The target is the Type II toxin-antitoxin system VapC family toxin from an Anaerolineales bacterium; the sequence may be one domain of it.

Target sequence: MPLFKGVPSVVERVRQHRDLYGHLNITIITYYEVMKGHEYVGALDRQKLFDEFCGLNNVIPLEQAASRRAAQVYADLRRRGNLIPDADILIAGIALAGDYVLVTQNVKHFQRVPGLRVENWLS

Starting binder, the first reference: MSNIIFVLFENSPLYGIFLYSSLKLKIGNIEVIFVLNKETKKLEVILKTKNIEAVYYFEKKIGKEVLEVFKELFKDDPEKKKEIEKLLKEIEE

Every structure, contact and outcome below comes from computer models; none has been checked at the bench.

Would swapping the reference for the F6Y, S12M mutant improve our predicted hit against the target? F6, in the binder's first strand, packs on the target's V14, H17, L24, V103 and W121, and its backbone pairs with N25. S12, in the loop before helix 1, hydrogen-bonds to the target's Q105.

Result: No, a large predicted setback; the reference stays. The model gives no reliable placement, so the new contacts can't be read. One possible reason is that greasy M12 cannot replace the polar link to Q105, but the pair doesn't separate the two edits.

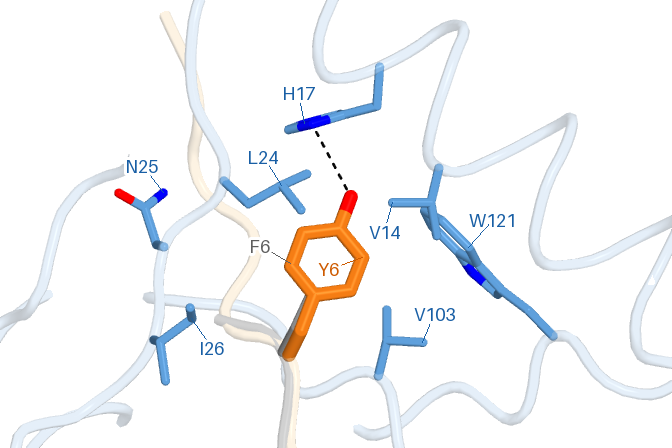
The binder's F6Y edit near the target's V14, H17, L24, V103 and W121, with the old side chain gray, the new one orange and the target's residues blue. In every panel, a dashed line is a polar contact in that particular model; the discussion ignores those that don't recur across predictions.

What does the F9N, F18R, K86N mutant do to predicted binding? F9, in the loop, packs on the target's F110. F18, in helix 1, sits against the target's H38, L49, F50 and F53. K86, in helix 3, has no steady target contact.

Result: It weakens predicted binding sharply, and the reference is kept. No trustworthy pose emerges. R18 would bring a positive charge to a largely greasy patch, a likely problem, though the other edits may contribute.

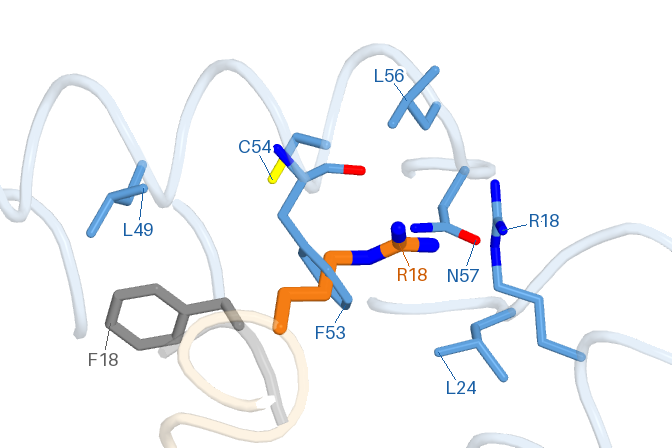
The binder's F18R edit, laid onto the earlier pose, near the target's L24, L49, F53 and L56.

In a hypothetical where the reference acquires F6Y, S21L and L25K, which direction would predicted binding move? F6 has the contacts already described. S21 and L25, both in helix 1, have no steady contact with the target.

Result: Upward, most likely, by a plain margin, and this mutant becomes the reference. Y6 keeps its backbone pairing with the target's N25 and adds a hydrogen bond to H17, while losing V14. L21 now covers V14, and its backbone bonds to R18; K25 lies only lightly near R18. The whole pose shifts, so credit can't be divided. A likely help is that tyrosine stays aromatic while adding a polar group.

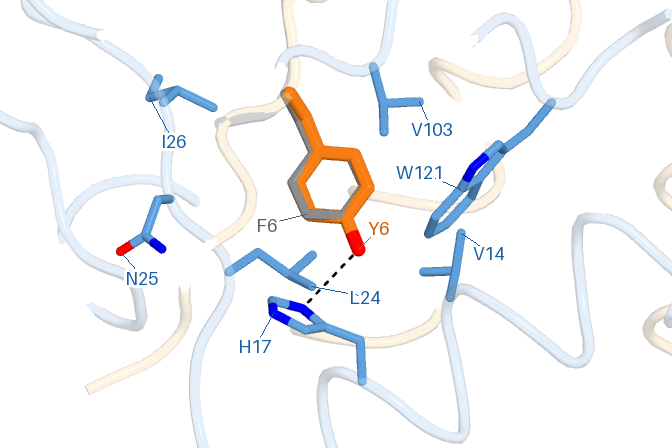
The binder's F6Y edit near the target's V14, H17, L24, V103 and W121.

I'm deciding whether to order the S2I, V7P, I52F mutant. Is it predicted to bind better or worse than the reference? S2, near the binder's start, hydrogen-bonds to the target's H17 and N25 and packs on H17 and Y21. V7, in strand 1, packs on I91 and T104 and pairs backbone to backbone with V103. I52, in a loop, packs on D45, K48 and L49.

Result: Much worse; predicted binding drops, and the reference holds. The modelled complex has no dependable pose. Proline fits poorly in a paired strand, so P7 is a plausible culprit, but not an isolated one.

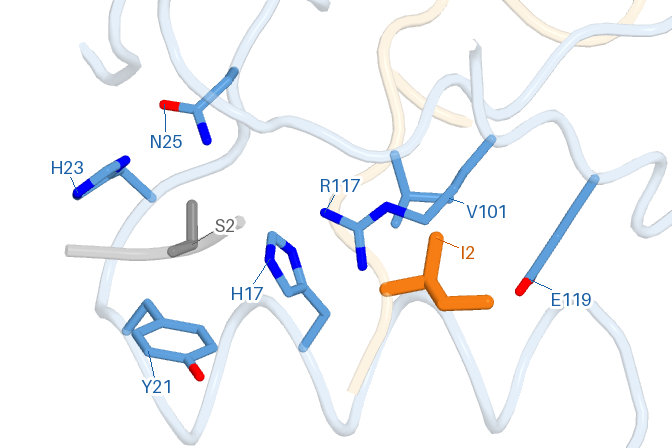
The binder's S2I edit, laid onto the earlier pose, near the target's H17, Y21, N25, V101 and R117.

Identify the impact of S2A and N3S on the predicted binding strength of this binder. S2 makes the polar contacts just listed. N3, in strand 1, pairs through its backbone with the target's V101.

Result: Predicted binding strength decreases, plainly but not drastically; neither edit is carried forward. S3 keeps the V101 pairing and packs on Y100. A2 makes only light contact with H17, Y21, V101 and R117. Alanine's side chain cannot hydrogen-bond, which probably costs something here.

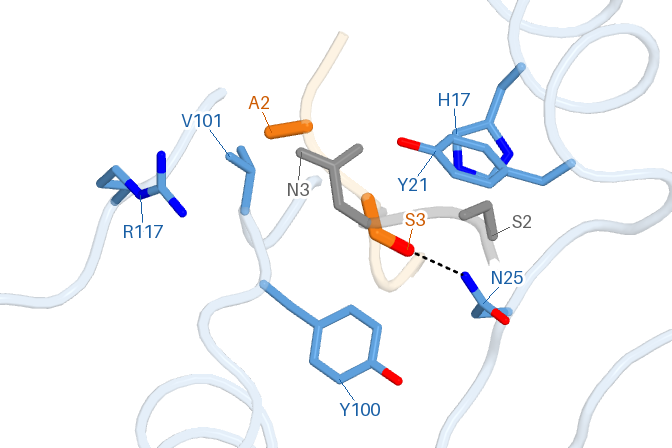
The binder's S2A and N3S edits, with the old binder laid onto the new pose, near the target's H17, Y21, N25, Y100 and V101.

In the computational model, do S2D and I4F tighten or loosen the complex with the target? S2 is still the serine touching H17, N25 and Y21. I4, in strand 1, packs on the target's H17, V103 and W121, with a backbone bond to N25.

Result: They tighten the predicted complex by a plain margin, and both edits join the reference. D2 forms a salt bridge with the target's R117, although E119, of like charge, is close. F4 keeps the old contacts, reaches V101 and adds a backbone bond to H17. The binder's M1 also settles on Q16, H17 and L20. Opposite charges at R117 and a larger greasy side chain at position 4 may both help; the pair doesn't say which matters more.

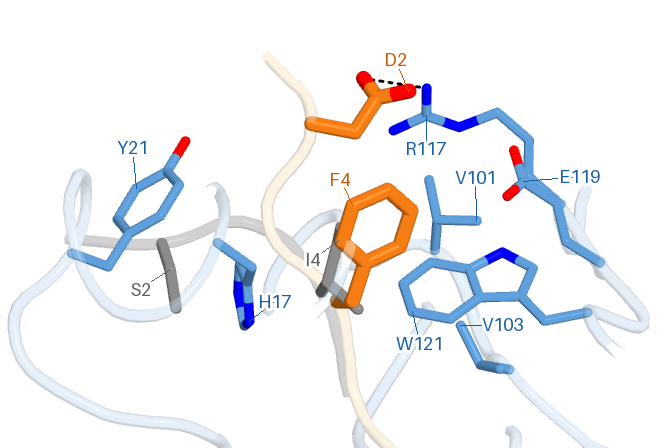
The binder's S2D and I4F edits near the target's H17, V101, V103, R117, E119 and W121.

Would swapping the reference for the S12M, L23F mutant improve our predicted hit? S12 still bonds to the target's Q105. L23, in helix 1, packs on the target's L49 and E52.

Result: No, a large predicted setback, so the reference remains. The model can't settle on a pose. Losing the polar side chain at 12 may hurt, and the bulkier ring at 23 may not fit; the two are not separated.

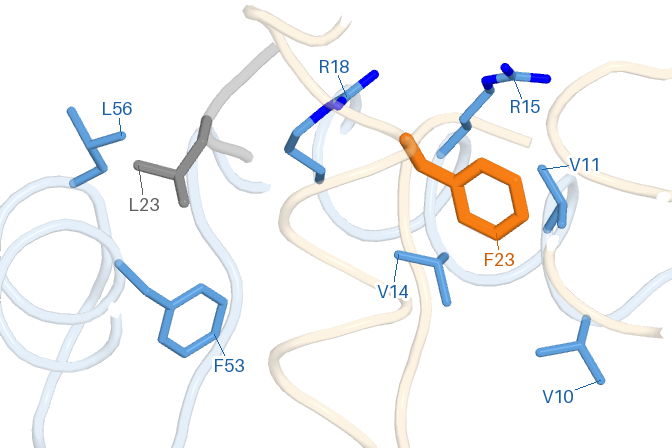
The binder's L23F edit, laid onto the earlier pose, near the target's V11, V14, F53 and L56.

What does the L47V, E72S mutant do to predicted binding? L47, in strand 3, packs on the target's L49. E72, in helix 2, hydrogen-bonds to S9 and packs on S9 and V11.

Result: It weakens predicted binding by a large margin; the reference is unchanged. V47 still packs on L49, whereas S72 only grazes S9 and V11. The shorter serine probably fails to reach, but several contacts elsewhere also move, so the blame isn't settled.

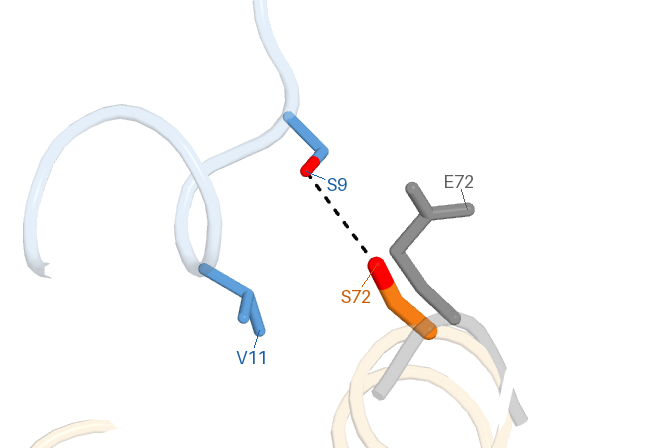
The binder's E72S edit near the target's S9 and V11.

In a hypothetical where the reference acquires S12M, Y15F and K71R, which direction would predicted binding move? S12 holds the target's Q105. Y15, in helix 1, packs on F50. K71, in helix 2, touches nothing steadily.

Result: Downward, most likely, and far; the reference stands. With no reliable pose, the contacts can't explain the drop. Both S12M and Y15F remove a polar group, a possible cost.

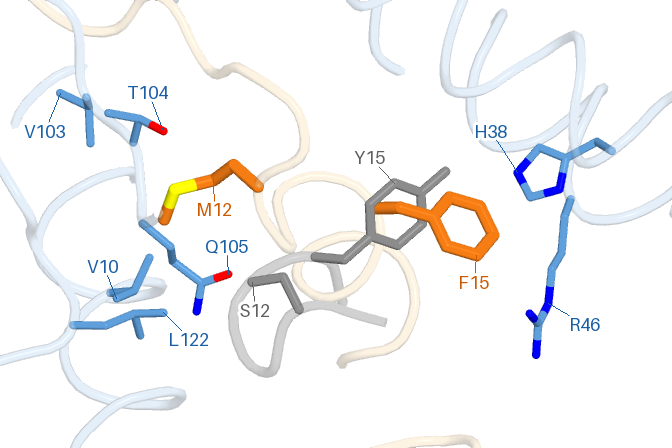
The binder's S12M and Y15F edits near the target's V10, H38, R46, Q105 and L122.

I'm deciding whether to order the V7N, I52P, E68D mutant. Is it predicted to bind better or worse than the reference? V7 packs on the target's L102 and T104 and pairs with V103. I52 packs on D45, K48 and L49. E68, in helix 2, packs on M1.

Result: Much worse; predicted binding drops, and the reference is retained. N7 keeps the V103 pairing and gains hydrogen bonds to T30 and T104, but loses L102. P52 loses K48, and D68 loses M1. Polar N7 may suit this partly greasy spot poorly, despite its new bonds.

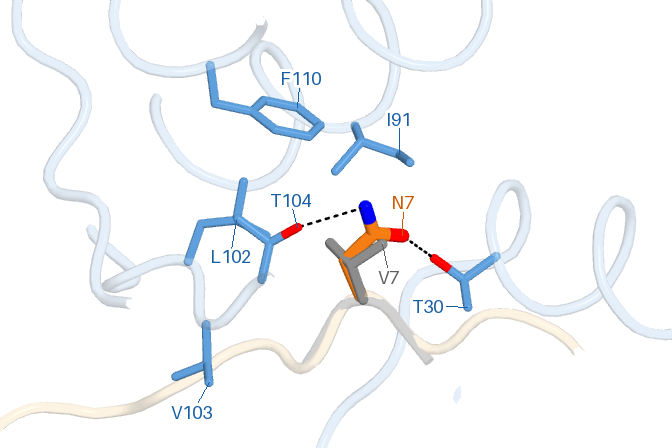
The binder's V7N edit near the target's T30, I91, L102, V103 and T104.

Identify the impact of S12M and F18H on the predicted binding strength of this binder. S12 bonds to the target's Q105; F18 now packs on V14 and F53.

Result: Predicted binding strength decreases greatly, and the reference carries on as it was. M12 has no steady contact. H18 still packs on V14 and F53 and adds L24, so lost packing there doesn't explain the fall. The missing Q105 bond is a likelier contributor.

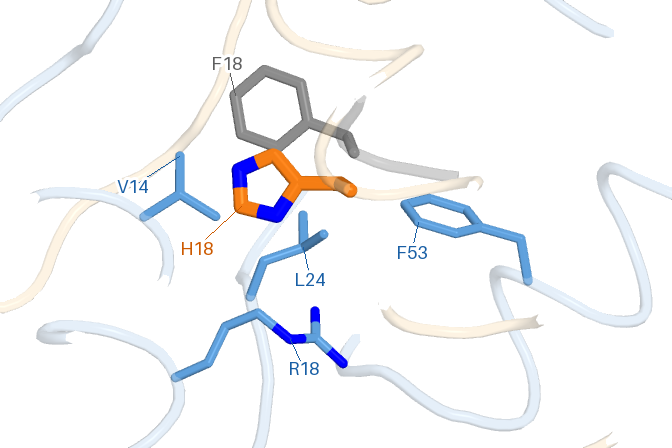
The binder's F18H edit near the target's V14, R18, L24 and F53.

In the computational model, do S12M and Y15F tighten or loosen the complex with the target? The old residues are the same two as before: S12 on the target's Q105, and Y15 on F50.

Result: They loosen the predicted complex severely; the reference stays put. Again no pose can be trusted. The drop appears without K71R, so that edit isn't needed to produce it, but S12M and Y15F remain entangled.

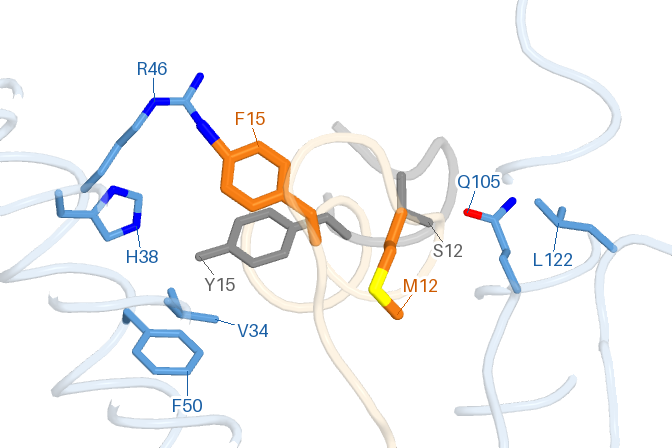
The binder's S12M and Y15F edits near the target's V34, H38, F50, Q105 and L122.

Would swapping the reference for the F4I, S12M mutant improve our predicted hit? F4 packs on the target's H17, V101, V103 and W121, with backbone bonds to H17 and N25. S12 bonds to Q105.

Result: No, a large predicted setback, and the reference keeps F4 and S12. I4 retains H17, V103, W121 and the N25 bond. M12 packs on Q105 without the hydrogen bond, while the binder's M1 loses Q16, H17 and L20. Greasy contact may be a poor substitute for a polar bond at Q105.

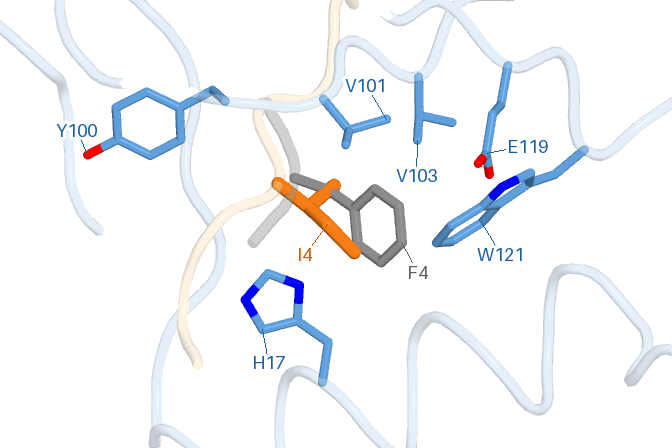
The binder's F4I edit near the target's H17, V101, V103 and W121.

What does the F4I, L19I mutant do to predicted binding? F4 has the contacts just given. L19, in helix 1, packs on the target's L49 and F53.

Result: Nothing notable; predicted binding holds steady, and the reference is kept. I4 gives up H17 and V101 but keeps V103, W121 and the N25 bond. I19 packs just as L19 does. D2 gains a hydrogen bond to H17. Both edits swap one greasy side chain for another, which may be why little changes.

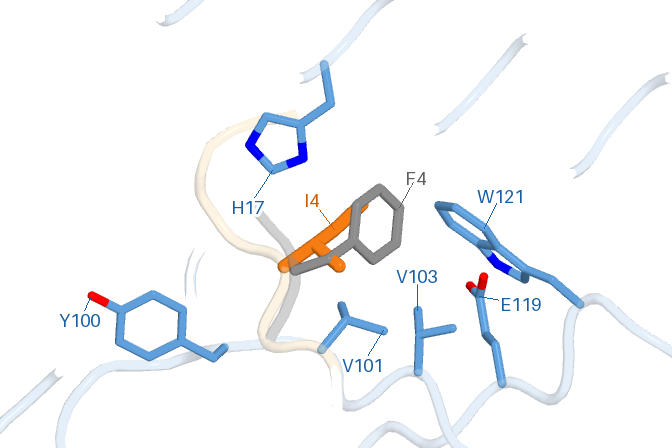
The binder's F4I edit near the target's H17, V101, V103 and W121.

In a hypothetical where the reference acquires E10L and E72K, which direction would predicted binding move? E10, in the loop, hydrogen-bonds to the target's H38 and forms a salt bridge with R46. E72 bonds to S9 and packs on V11.

Result: Downward, most likely, by a large margin; neither edit is kept. L10 packs on V34, G37 and H38 but, being uncharged, cannot keep the salt bridge. K72 makes only slight contact with S9 and V11. Either loss could matter.

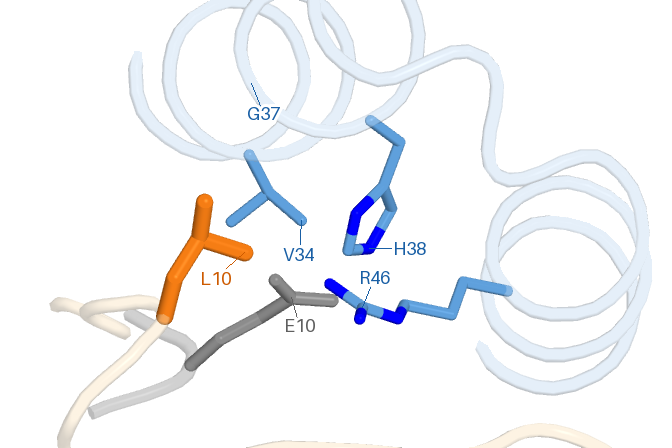
The binder's E10L edit near the target's V34, G37, H38 and R46.

I'm deciding whether to order the L8M, F18L, K26E mutant. Is it predicted to bind better or worse than the reference? L8, in the loop after strand 1, packs on the target's I26 and F53. F18 packs on V14 and F53. K26, in helix 1, packs on L56.

Result: Worse, by a plain margin; the reference is not replaced. M8 loses F53, L18 keeps its contacts and adds L24, and E26 stays on L56. M1 also loses Q16 and H17. These contacts explain the drop only in part.

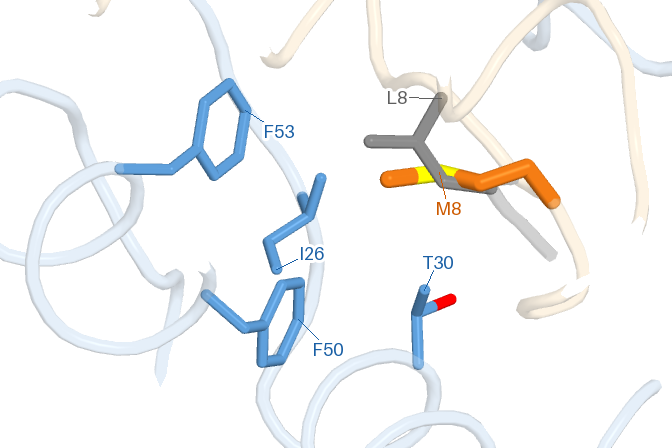
The binder's L8M edit near the target's I26, T30, F50 and F53.

The best design overall is the reference that carries S2D, I4F, F6Y, S21L and L25K, predicted to be far better than the start.

Final binder: MDNFIYVLFENSPLYGIFLYLSLKKKIGNIEVIFVLNKETKKLEVILKTKNIEAVYYFEKKIGKEVLEVFKELFKDDPEKKKEIEKLLKEIEE

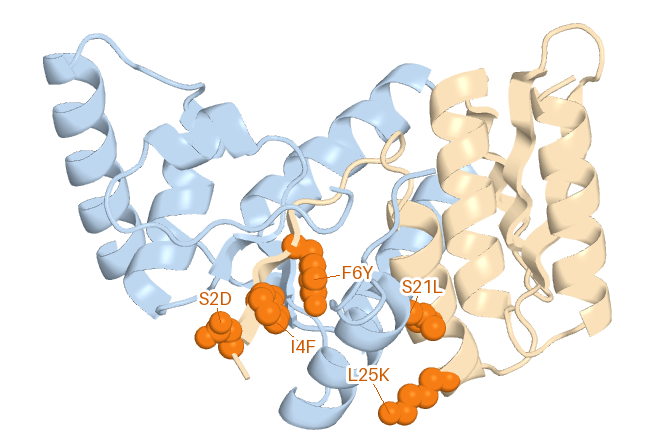
The whole final complex, with the target pale blue, the binder pale orange and the side chains that differ from the start shown as orange spheres.

What does this target want from a binder? The predictions favor a first strand that pairs with the target's N25, V101 and V103. Position 4 wants a greasy side chain; phenylalanine and isoleucine look interchangeable when L19I comes along. Tyrosine at 6 combines packing with a bond to H17. Valine suits 7, where proline and asparagine both appear in failing groups.

At position 2, aspartate can pair with R117, though E119 nearby calls for caution; alanine and isoleucine fared poorly in company. Polar side chains are favored at 10, facing H38 and R46, at 12, facing Q105, and at 72, facing S9. S12M is the most consistent warning: every mutant carrying it falls far, although it is never tested alone.

Helix 1 wants greasy residues at 18, 19, 21 and 23, facing V14, L49 and F53. Phenylalanine is the safest choice at 18, since arginine, histidine and leucine all sit in weaker mutants, none isolated. Avoid trading polar partners for grease, or putting charge into the greasy patch.